Substitutions in a minibinder against pimeloyl-ACP methyl ester carboxylesterase

Our target is pimeloyl-ACP methyl ester carboxylesterase, with this sequence: MRSATLAVDGATLYYEIRGHGPLLLLIPGGGGDASHADPLADALASHFTVVAYDVRGYSRSTLHSGRPEPQHVAVQAEDAARLITHLSPHAPAYVVGGSNGAIVGLDLLARRPHLVHTLLAHEPPCFAILPDAPTHHAWIERVYQLLLDQGPAAAGAEFLAGIGEAMDPSPAPAQRTARDTETWARLAANGPIMMRYELREFTSYQPDLAALAAVSDRLILAAGHGTGSLLPARPAAALAERLGLPLRRLPGKHNGPRAHAPAFAARLIDLFTDRSPRPAVAAPPPPAPHCPPPAHPRGR

We start from this 69-residue minibinder: SISEILAYALFVFFFYFNVDDEELSEILRRLIKAYRKGDHHKIERILKGLTPDQRDEIKEIAGYYHDLT

Backbone model:
Amino acid sequence: MRSATLAVDGATLYYEIRGHGPLLLLIPGGGGDASHADPLADALASHFTVVAYDVRGYSRSTLHSGRPEPQHVAVQAEDAARLITHLSPHAPAYVVGGSNGAIVGLDLLARRPHLVHTLLAHEPPCFAILPDAPTHHAWIERVYQLLLDQGPAAAGAEFLAGIGEAMDPSPAPAQRTARDTETWARLAANGPIMMRYELREFTSYQPDLAALAAVSDRLILAAGHGTGSLLPARPAAALAERLGLPLRRLPGKHNGPRAHAPAFAARLIDLFTDRSPRPAVAAPPPPAPHCPPPAHPRGR
Amino acid sequence: SISEILAYALFVFFFYFNVDDEELSEILRRLIKAYRKGDHHKIERILKGLTPDQRDEIKEIAGYYHDLT
């Protein structure tokens, strides 16, 4: 395993690489980071060159402004595109996103489909597409207001009360390492940023259904077998219905990618190796010579 | 306060790590619930009933968060 950084517009992204084979990008869920992905990344490294990264403004990925900023799905999707272009310039990448990382993955696929061989989007919390969206937006607004009024403990307790049934126990480590302790510290610092600057934006995201339908052969929608019909599985089920795609049931619940990483990875390997390789990503053509338009601001 | 530090550490534990220790997990869920209700007497009663190993684990979780703030 090695680590490196990539300078992008407004941030310097920290990422880790392990394994060999086709590039696979792991997009973290809200407030997660590259080291939090270790169980899944290690399990996938036998078949893929696995890239895990810290999202801009979280953990080791610094914002150039030097202060926390509002998070935007499209900005995080462009970061993922920059990582793929940098690390896989000649072939589209496999992409796996869980939770908010699945939302980023959906937006990436919609905007830059030629960069994505296949996306697996696991339990994207885009509650805005649900018929009872106002109920869930009210919950997320309570989390935000508690954060401002009472601090991260009150906000975290409110958030956990709404999602806790969708979380599985993870295997206990035999021994806590220095890497584990450092990851804990970073994720604890990420929580208030996620609740203040990301959660309302991301849960209000509207997937571009027309764009996704045009490339639906590149999309796998997934939910935990153990999640059943709990809220975190409902947007994936709704998307699958609207797009005419199957909903894949994978090991565990909302945190199945971490809590059941070996079994989850085995299913990913099966799902991804059933697909044909896609052509290498072509460089964009140079801009054509431009004749000045007669005072038409929208151009061509 | 120690109650705020503990409750946030428990959120981080459950949301990101959720270690497979069913007895400890149930204790931590009850602590978070008591914190949401402002039930400081219940929090103290739960903490008093911990085994030494459970107490040490909870202190490590809470102490690590405290060191960050």
């Amino acid at each position: 395993m090695r680590s490196a950084t990539l300078a992008v517009d407004g941030a310097t992204l920290y990422y880790e690489i392990r394994g060999h084979g086709p590039l696979l990008l792991l997009i973290p869920g809200g407030g997660g980071d590259a080291s939090h992905a270790d169980p899944l990344a290690d399990a996938l490294a036998s078949h893929f060159t696995v890239v895990a990264y810290d999202v801009r403004g979280y953990s080791r990925s610094t914002l150039h402004s030097g202060r926390p900023e509002p998070q935007h799905v499209a900005v995080q999707a462009e970061d993922a595109a920059r990582l793929i272009t940098h690390l896989s310039p000649h072939a589209p990448a496999y992409v796996v996103g869980g939770s908010n990382g699945a939302i980023v993955g959906l937006d990436l696929l919609a905007r830059r489909p030629h960069l994505v061989h296949t996306l697996l989007a696991h339990e994207p919390p885009c509650f805005a597409i649900l018929p009872d969206a106002p109920t869930h937006h009210a919950w997320i607004e309570r989390v935000y207001q508690l954060l401002l009024d009472q601090g991260p403990a009150a906000a975290g307790a409110e958030f956990l009360a709404g999602i806790g049934e969708a979380m599985d126990p993870s295997p206990a480590p035999a021994q806590r390492t220095a890497r584990d302790t450092e990851t804990w510290a970073r994720l604890a610092a990420n929580g208030p940023i996620m609740m203040r600057y990301e959660l309302r934006e991301f849960t209000s995201y509207q997937p571009d259904l027309a764009a996704l339908a045009a490339v639906s052969d590149r999309l796998i929608l997934a939910a935990g077998h153990g999640t059943g019909s709990l809220l975190p599985a409902r947007p994936a089920a709704a998307l699958a219905e609207r797009l005419g795609l199957p909903l894949r049931r994978l090991p565990g619940k909302h945190n199945g990618p971490r809590a059941h990483a070996p079994a989850f990875a085995a299913r990913l390997i099966d799902l991804f190796t059933d697909r044909s390789p896609r052509p290498a990503v072509a460089a964009p053509p140079p801009p054509a010579p431009h004749c000045p338009p007669p005072a038409h601001p929208r151009g061509r | 306060s120690i109650s705020e530090i503990l409750a946030y550490a428990l959120f981080v534990f459950f949301f990101y790590f959720n270690v497979d220790d069913e007895e400890l997990s149930e204790i931590l869920r009850r602590l978070i619930k008591a914190y949401r209700k402002g039930d400081h007497h219940k929090i103290e009663r739960i903490l008093k009933g911990l085994t030494p190993d459970q107490r040490d684990e909870i202190k490590e979780i809470a102490g690590y968060y405290h060191d960050l703030t």

Every structure and binding outcome here is a computed prediction, with no measurement behind it.

We begin with Y64L, in the binder's fourth helix. The tyrosine lies against target T181, W184 and A185 and hydrogen-bonds to the backbones of T181 and A185. The substitution is predicted to be tolerated. Leucine keeps only the W184 contact, which suggests that those hydrogen bonds add little. The parent sequence, our best design so far, stays unchanged.

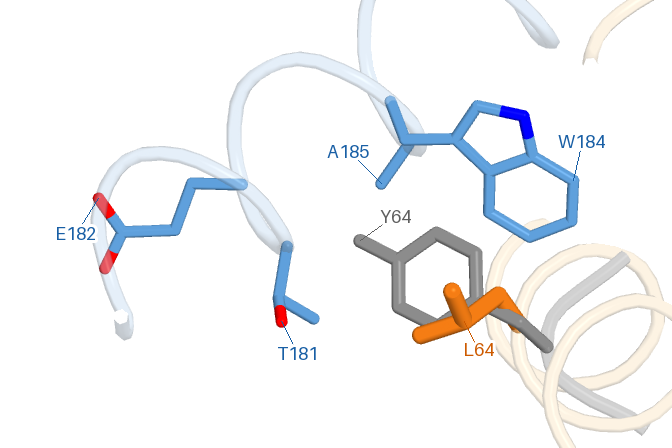
Y64L beside target T181, W184 and A185, with the old side chain gray, the new one orange and target residues blue. Only one of the repeated predictions is pictured each time, with dashes for its possible hydrogen bonds; the description keeps to bonds found in a majority of the models.

Next is D20I, in the loop after the binder's first helix, where aspartate makes a backbone-to-backbone hydrogen bond with target S170. This variant ranks about level with the parent and is set aside. Isoleucine gives up that bond and touches target A172, perhaps an even trade.

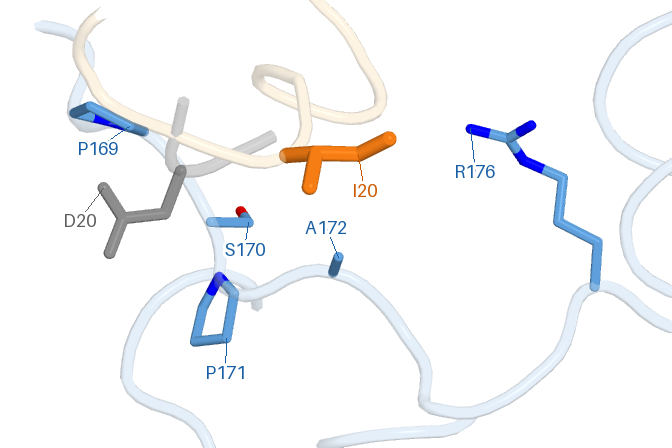
D20I with target S170 and A172.

Now take F14I + F15W, in the first helix. Binder F14 touches target L160, while binder F15 sits against target F159, I163 and M167. The pair is predicted to improve binding and enters the parent sequence. Both new residues keep those contacts, and tryptophan also reaches target G30 and H254, hydrogen-bonding to the G30 backbone. Its larger ring with an NH donor plausibly suits a hydrophobic site with a polar edge, although we cannot credit either substitution alone.

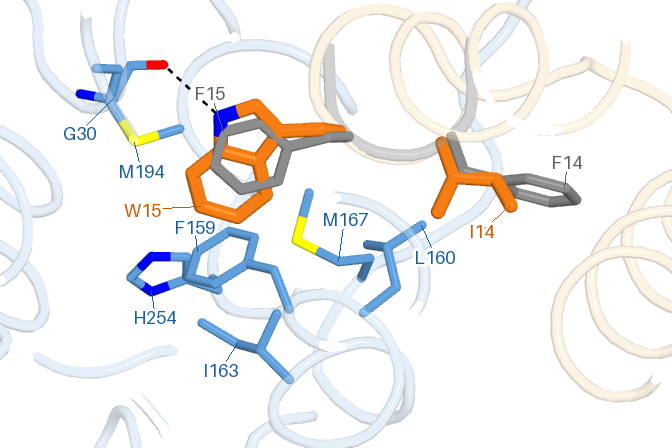
F14I + F15W among target G30, F159, L160, I163, M167 and H254.

In the same helix, A9V replaces an alanine with no persistent target contact. The model makes this variant less likely to bind, so we keep alanine. Valine finds no partner on the target either; elsewhere, binder I61 gains contact with target W184, and binder Y16 stops packing against target G30. The branched side chain may shift how the helices sit.

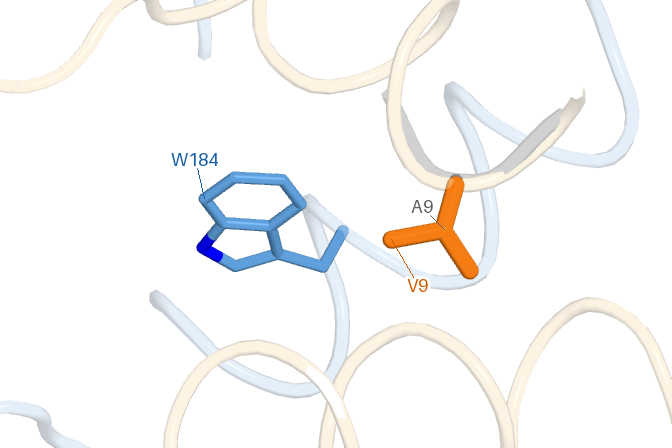
A9V with target W184.

F17G + D21G changes the binder's loop in two places. F17 touches target T183, W184 and L187, and its backbone bonds to target S170; binder D21 has no regular partner. This variant ranks far worse and is dropped. The model cannot place it reliably on the target. Two glycines may make the loop too flexible, but their effects are not separated here.

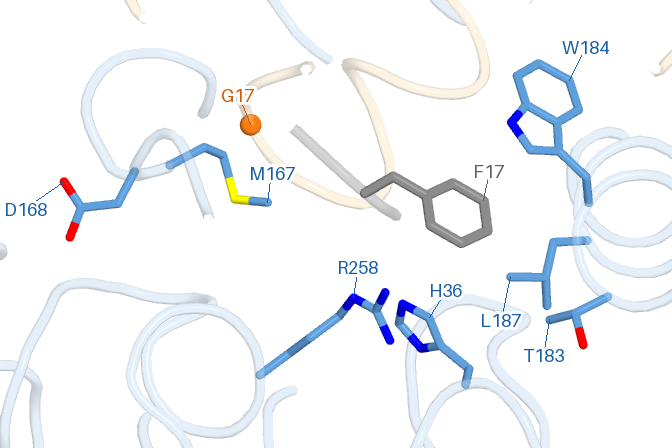
F17G, with the variant laid onto the parent's pose, near target T183, W184 and L187.

Moving to the second helix, S25L replaces a serine that rests against target P169. This substitution is expected to enhance affinity, and we carry it forward. Leucine meets the same proline, probably offering its ring a better nonpolar surface. The gain comes even though binder R29 now lies near another positive charge, target K253.

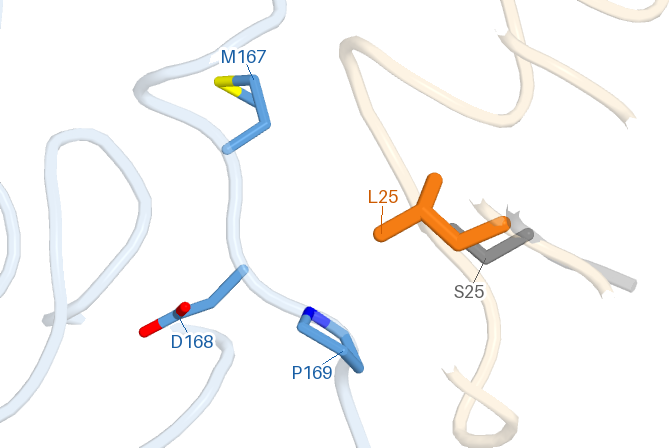
S25L beside target M167, D168 and P169.

We return to the loop with D20P. In the current parent, aspartate has its backbone bond to target S170 and also touches target P171. The change is predicted to be advantageous and joins the parent sequence. Proline only grazes target P169 and S170, and binder E22 approaches the similarly charged target D168, so the contacts do not explain the gain. Proline may instead hold the loop in a useful shape.

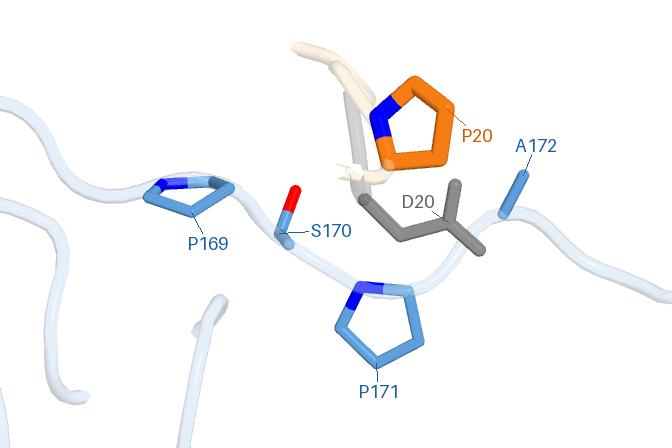
D20P alongside target P169, S170 and P171.

Nearby, N18D replaces an asparagine that touches target P171 and A172 and hydrogen-bonds to target S170, R258 and the P171 backbone. Predicted binding is essentially unchanged, and the parent stands. Aspartate keeps the packing and the S170 bond and forms a salt bridge with R258. However, the P171 bond disappears, as does the one from binder F17 to target S170, possibly cancelling the benefit.

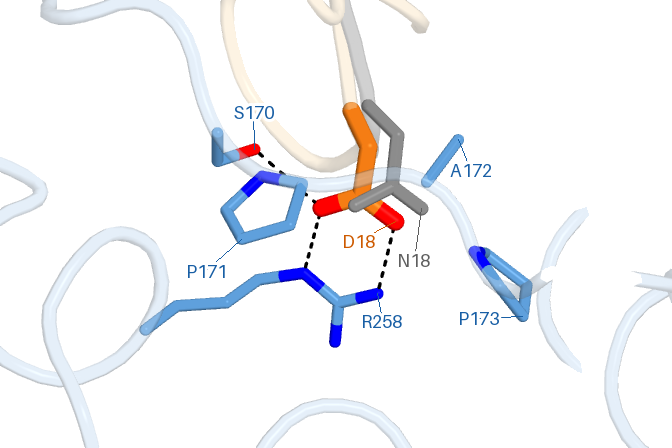
N18D with target S170, P171, A172 and R258.

F17G + N18D combines two substitutions we have met. Binder F17 now touches target D180 and W184, with backbone bonds to target S170 and R258, and the asparagine has the contacts just described. The pair is predicted to be tolerated, though it is not adopted. Glycine makes only glancing contact with S170 and W184, while aspartate again pairs with R258. So the phenylalanine ring appears dispensable, at least in this setting.

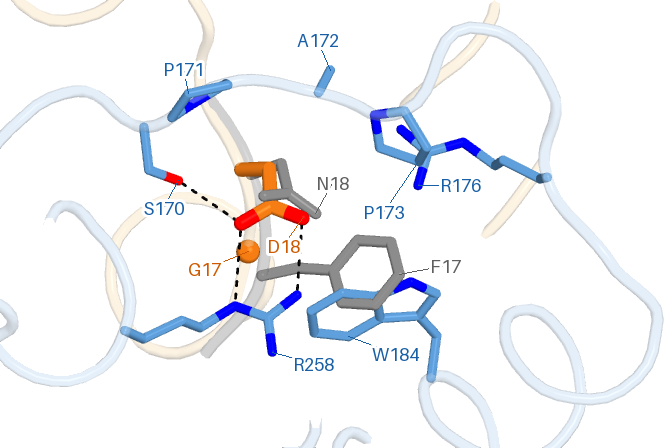
F17G + N18D near target S170, W184 and R258.

Back in the first helix, we have E4P + F13R. The glutamate touches target A153, and the phenylalanine leans on target W184. The variant ranks much like the parent, which we retain. Proline just brushes A153, and arginine has no lasting target contact. These contacts alone do not tell us why the losses cost so little.

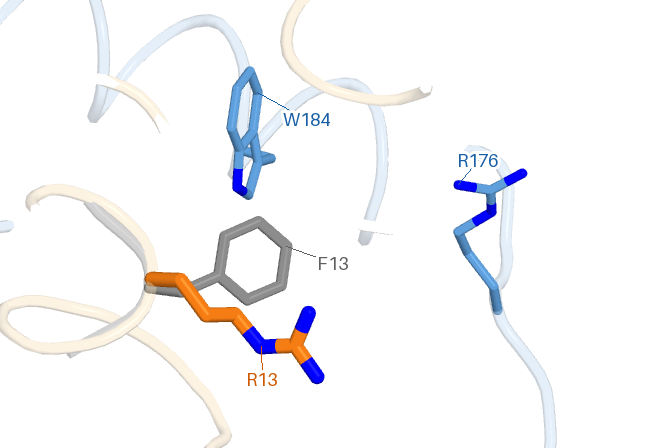
F13R, from E4P + F13R, with target R176 and W184.

Q54I changes a fourth-helix glutamine that makes no sustained contact with the target. It is predicted to impair binding severely, so glutamine stays. Isoleucine makes no such contact either, but binder W15 loses its hydrogen bond to target G30, and binder Y16 loses its packing there. The effect may be indirect, through the binder's fold or seating.

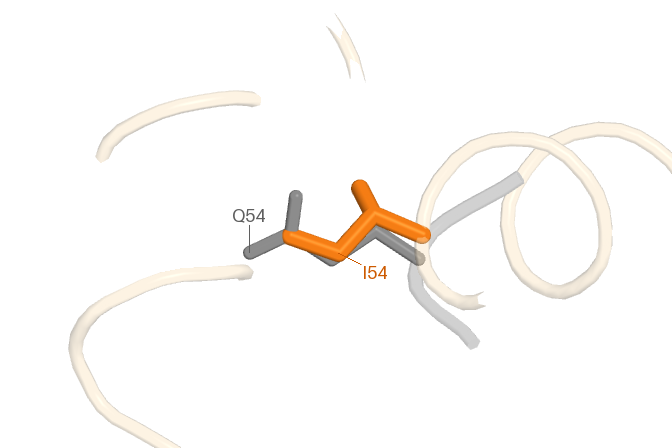
Q54I, with no target residue close enough to draw.

Now consider F13R alone, again replacing the ring that meets target W184. This variant ranks worse and is discarded. Arginine still touches W184 but sits near the positive target R176, so repulsion is a plausible cause. That approach is absent in E4P + F13R, which may explain the difference.

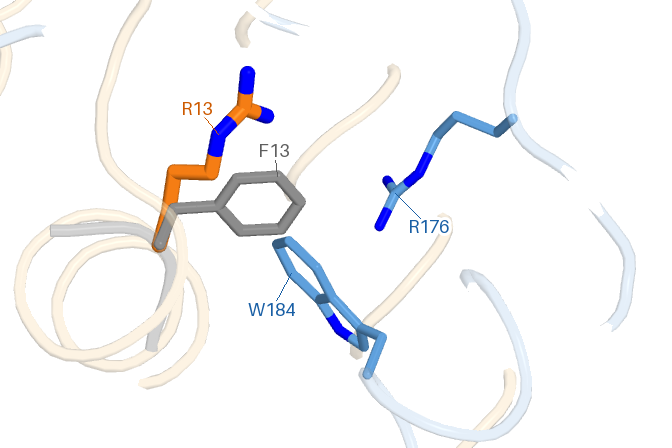
F13R beside target R176 and W184.

L25K revisits the second helix, where leucine now lies against target D168 and P169. The substitution is expected to reduce affinity sharply, and we keep leucine. No dependable bound arrangement emerges, so we have no new contacts to inspect. Despite the neighboring aspartate, this patch seems to prefer nonpolar packing to a positive charge.

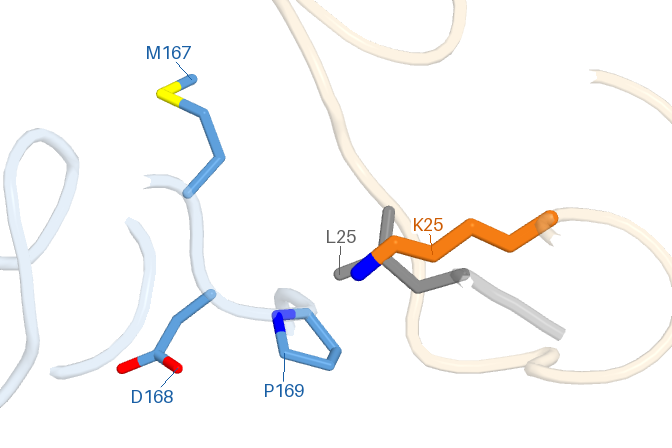
L25K with target M167, D168 and P169.

V19M alters a loop valine whose backbone hydrogen-bonds to that of target S170. By the model, this variant is far less likely to bind, and it is dropped. Methionine preserves the bond, and binder N18 adds contact with S170, so the contacts leave the loss unexplained. Perhaps valine's compact, branched shape supports the loop.

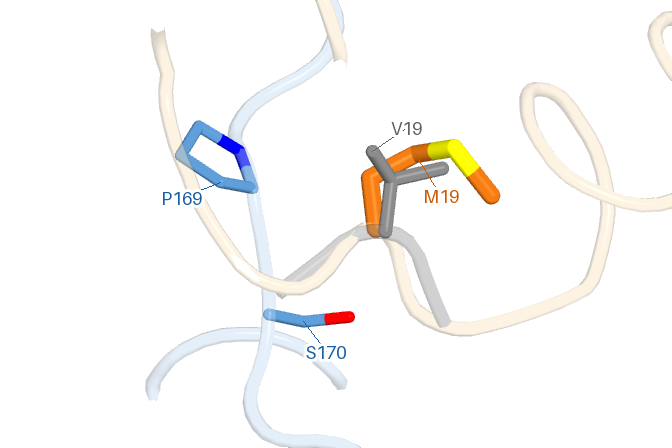
V19M next to target P169 and S170.

I58V shortens a fourth-helix residue with no consistent target contact. The substitution is predicted to be tolerated, leaving the parent in place. Valine also stays off the interface, and the binder can apparently spare the carbon.

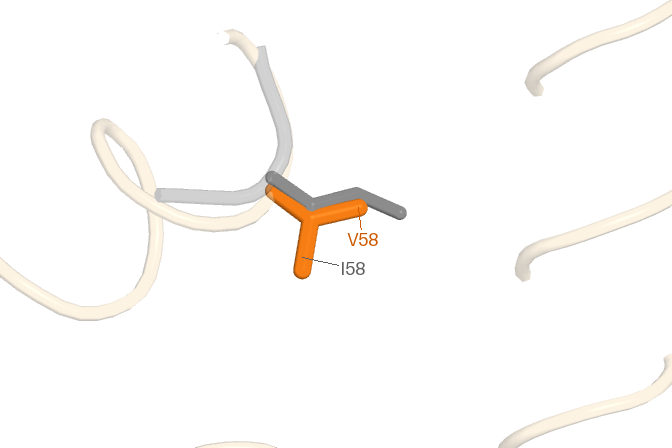
I58V, with no target residue within drawing distance.

F17R + L25I changes the loop and second helix together. The phenylalanine touches target D180 and W184 and bonds through its backbone to target S170 and R258; the leucine meets target D168 and P169. The pair is predicted to be highly damaging and is not kept. The model finds no convincing placement for it. Arginine might repel R258, or isoleucine might fit the helix poorly, but we cannot assign the blame.

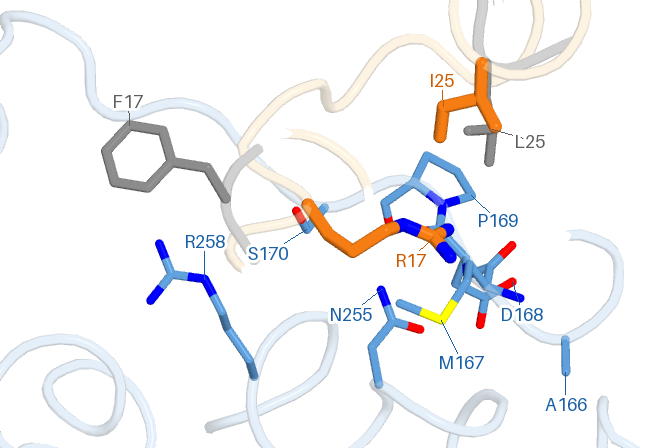
F17R + L25I, laid onto the parent's pose, near target D168, P169, S170 and R258.

Our best design therefore carries F14I + F15W + D20P + S25L. It ranks far better than the start and has a confidently predicted interface. Here is its sequence: SISEILAYALFVFIWYFNVPDEELLEILRRLIKAYRKGDHHKIERILKGLTPDQRDEIKEIAGYYHDLT

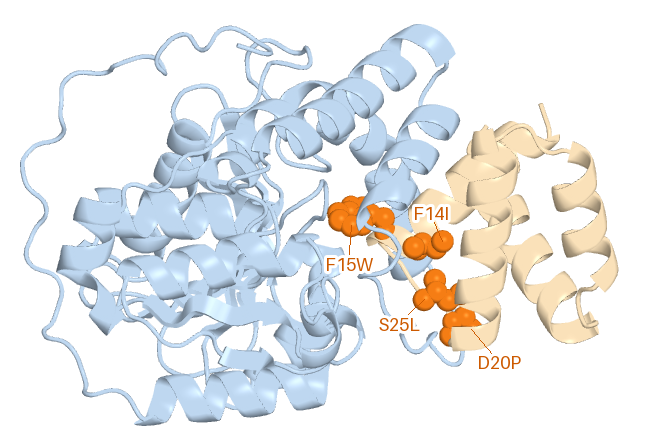
The whole final complex, with the target pale blue, the binder pale orange and side chains that differ from the start as orange spheres.

So what does this target want? The predictions favor a hydrophobic, largely aromatic face on the binder's first helix. Binder Y8, F11, V12, F13 and I14 cover the target helices around A153, L160, W184 and A188, while binder W15 and Y16 hydrogen-bond to the backbone of target G30. Around this face, binder R36 and E60 form salt bridges with target E158 and R176, respectively, though no variant tests them.

In the binder's loop, which hydrogen-bonds to target S170 and R258, the predictions favor valine at 19 and proline at 20, with asparagine or aspartate at 18. Binder position 25 does best with leucine against target P169, and position 64 accepts tyrosine or leucine against target W184. The predictions argue against giving the binder lysine at 25, methionine at 19 or arginine alone at 13, and against the pairs F17G + D21G and F17R + L25I. They also favor keeping binder A9 and Q54, where branched hydrophobic replacements are expected to reduce affinity even without steady contact with the target.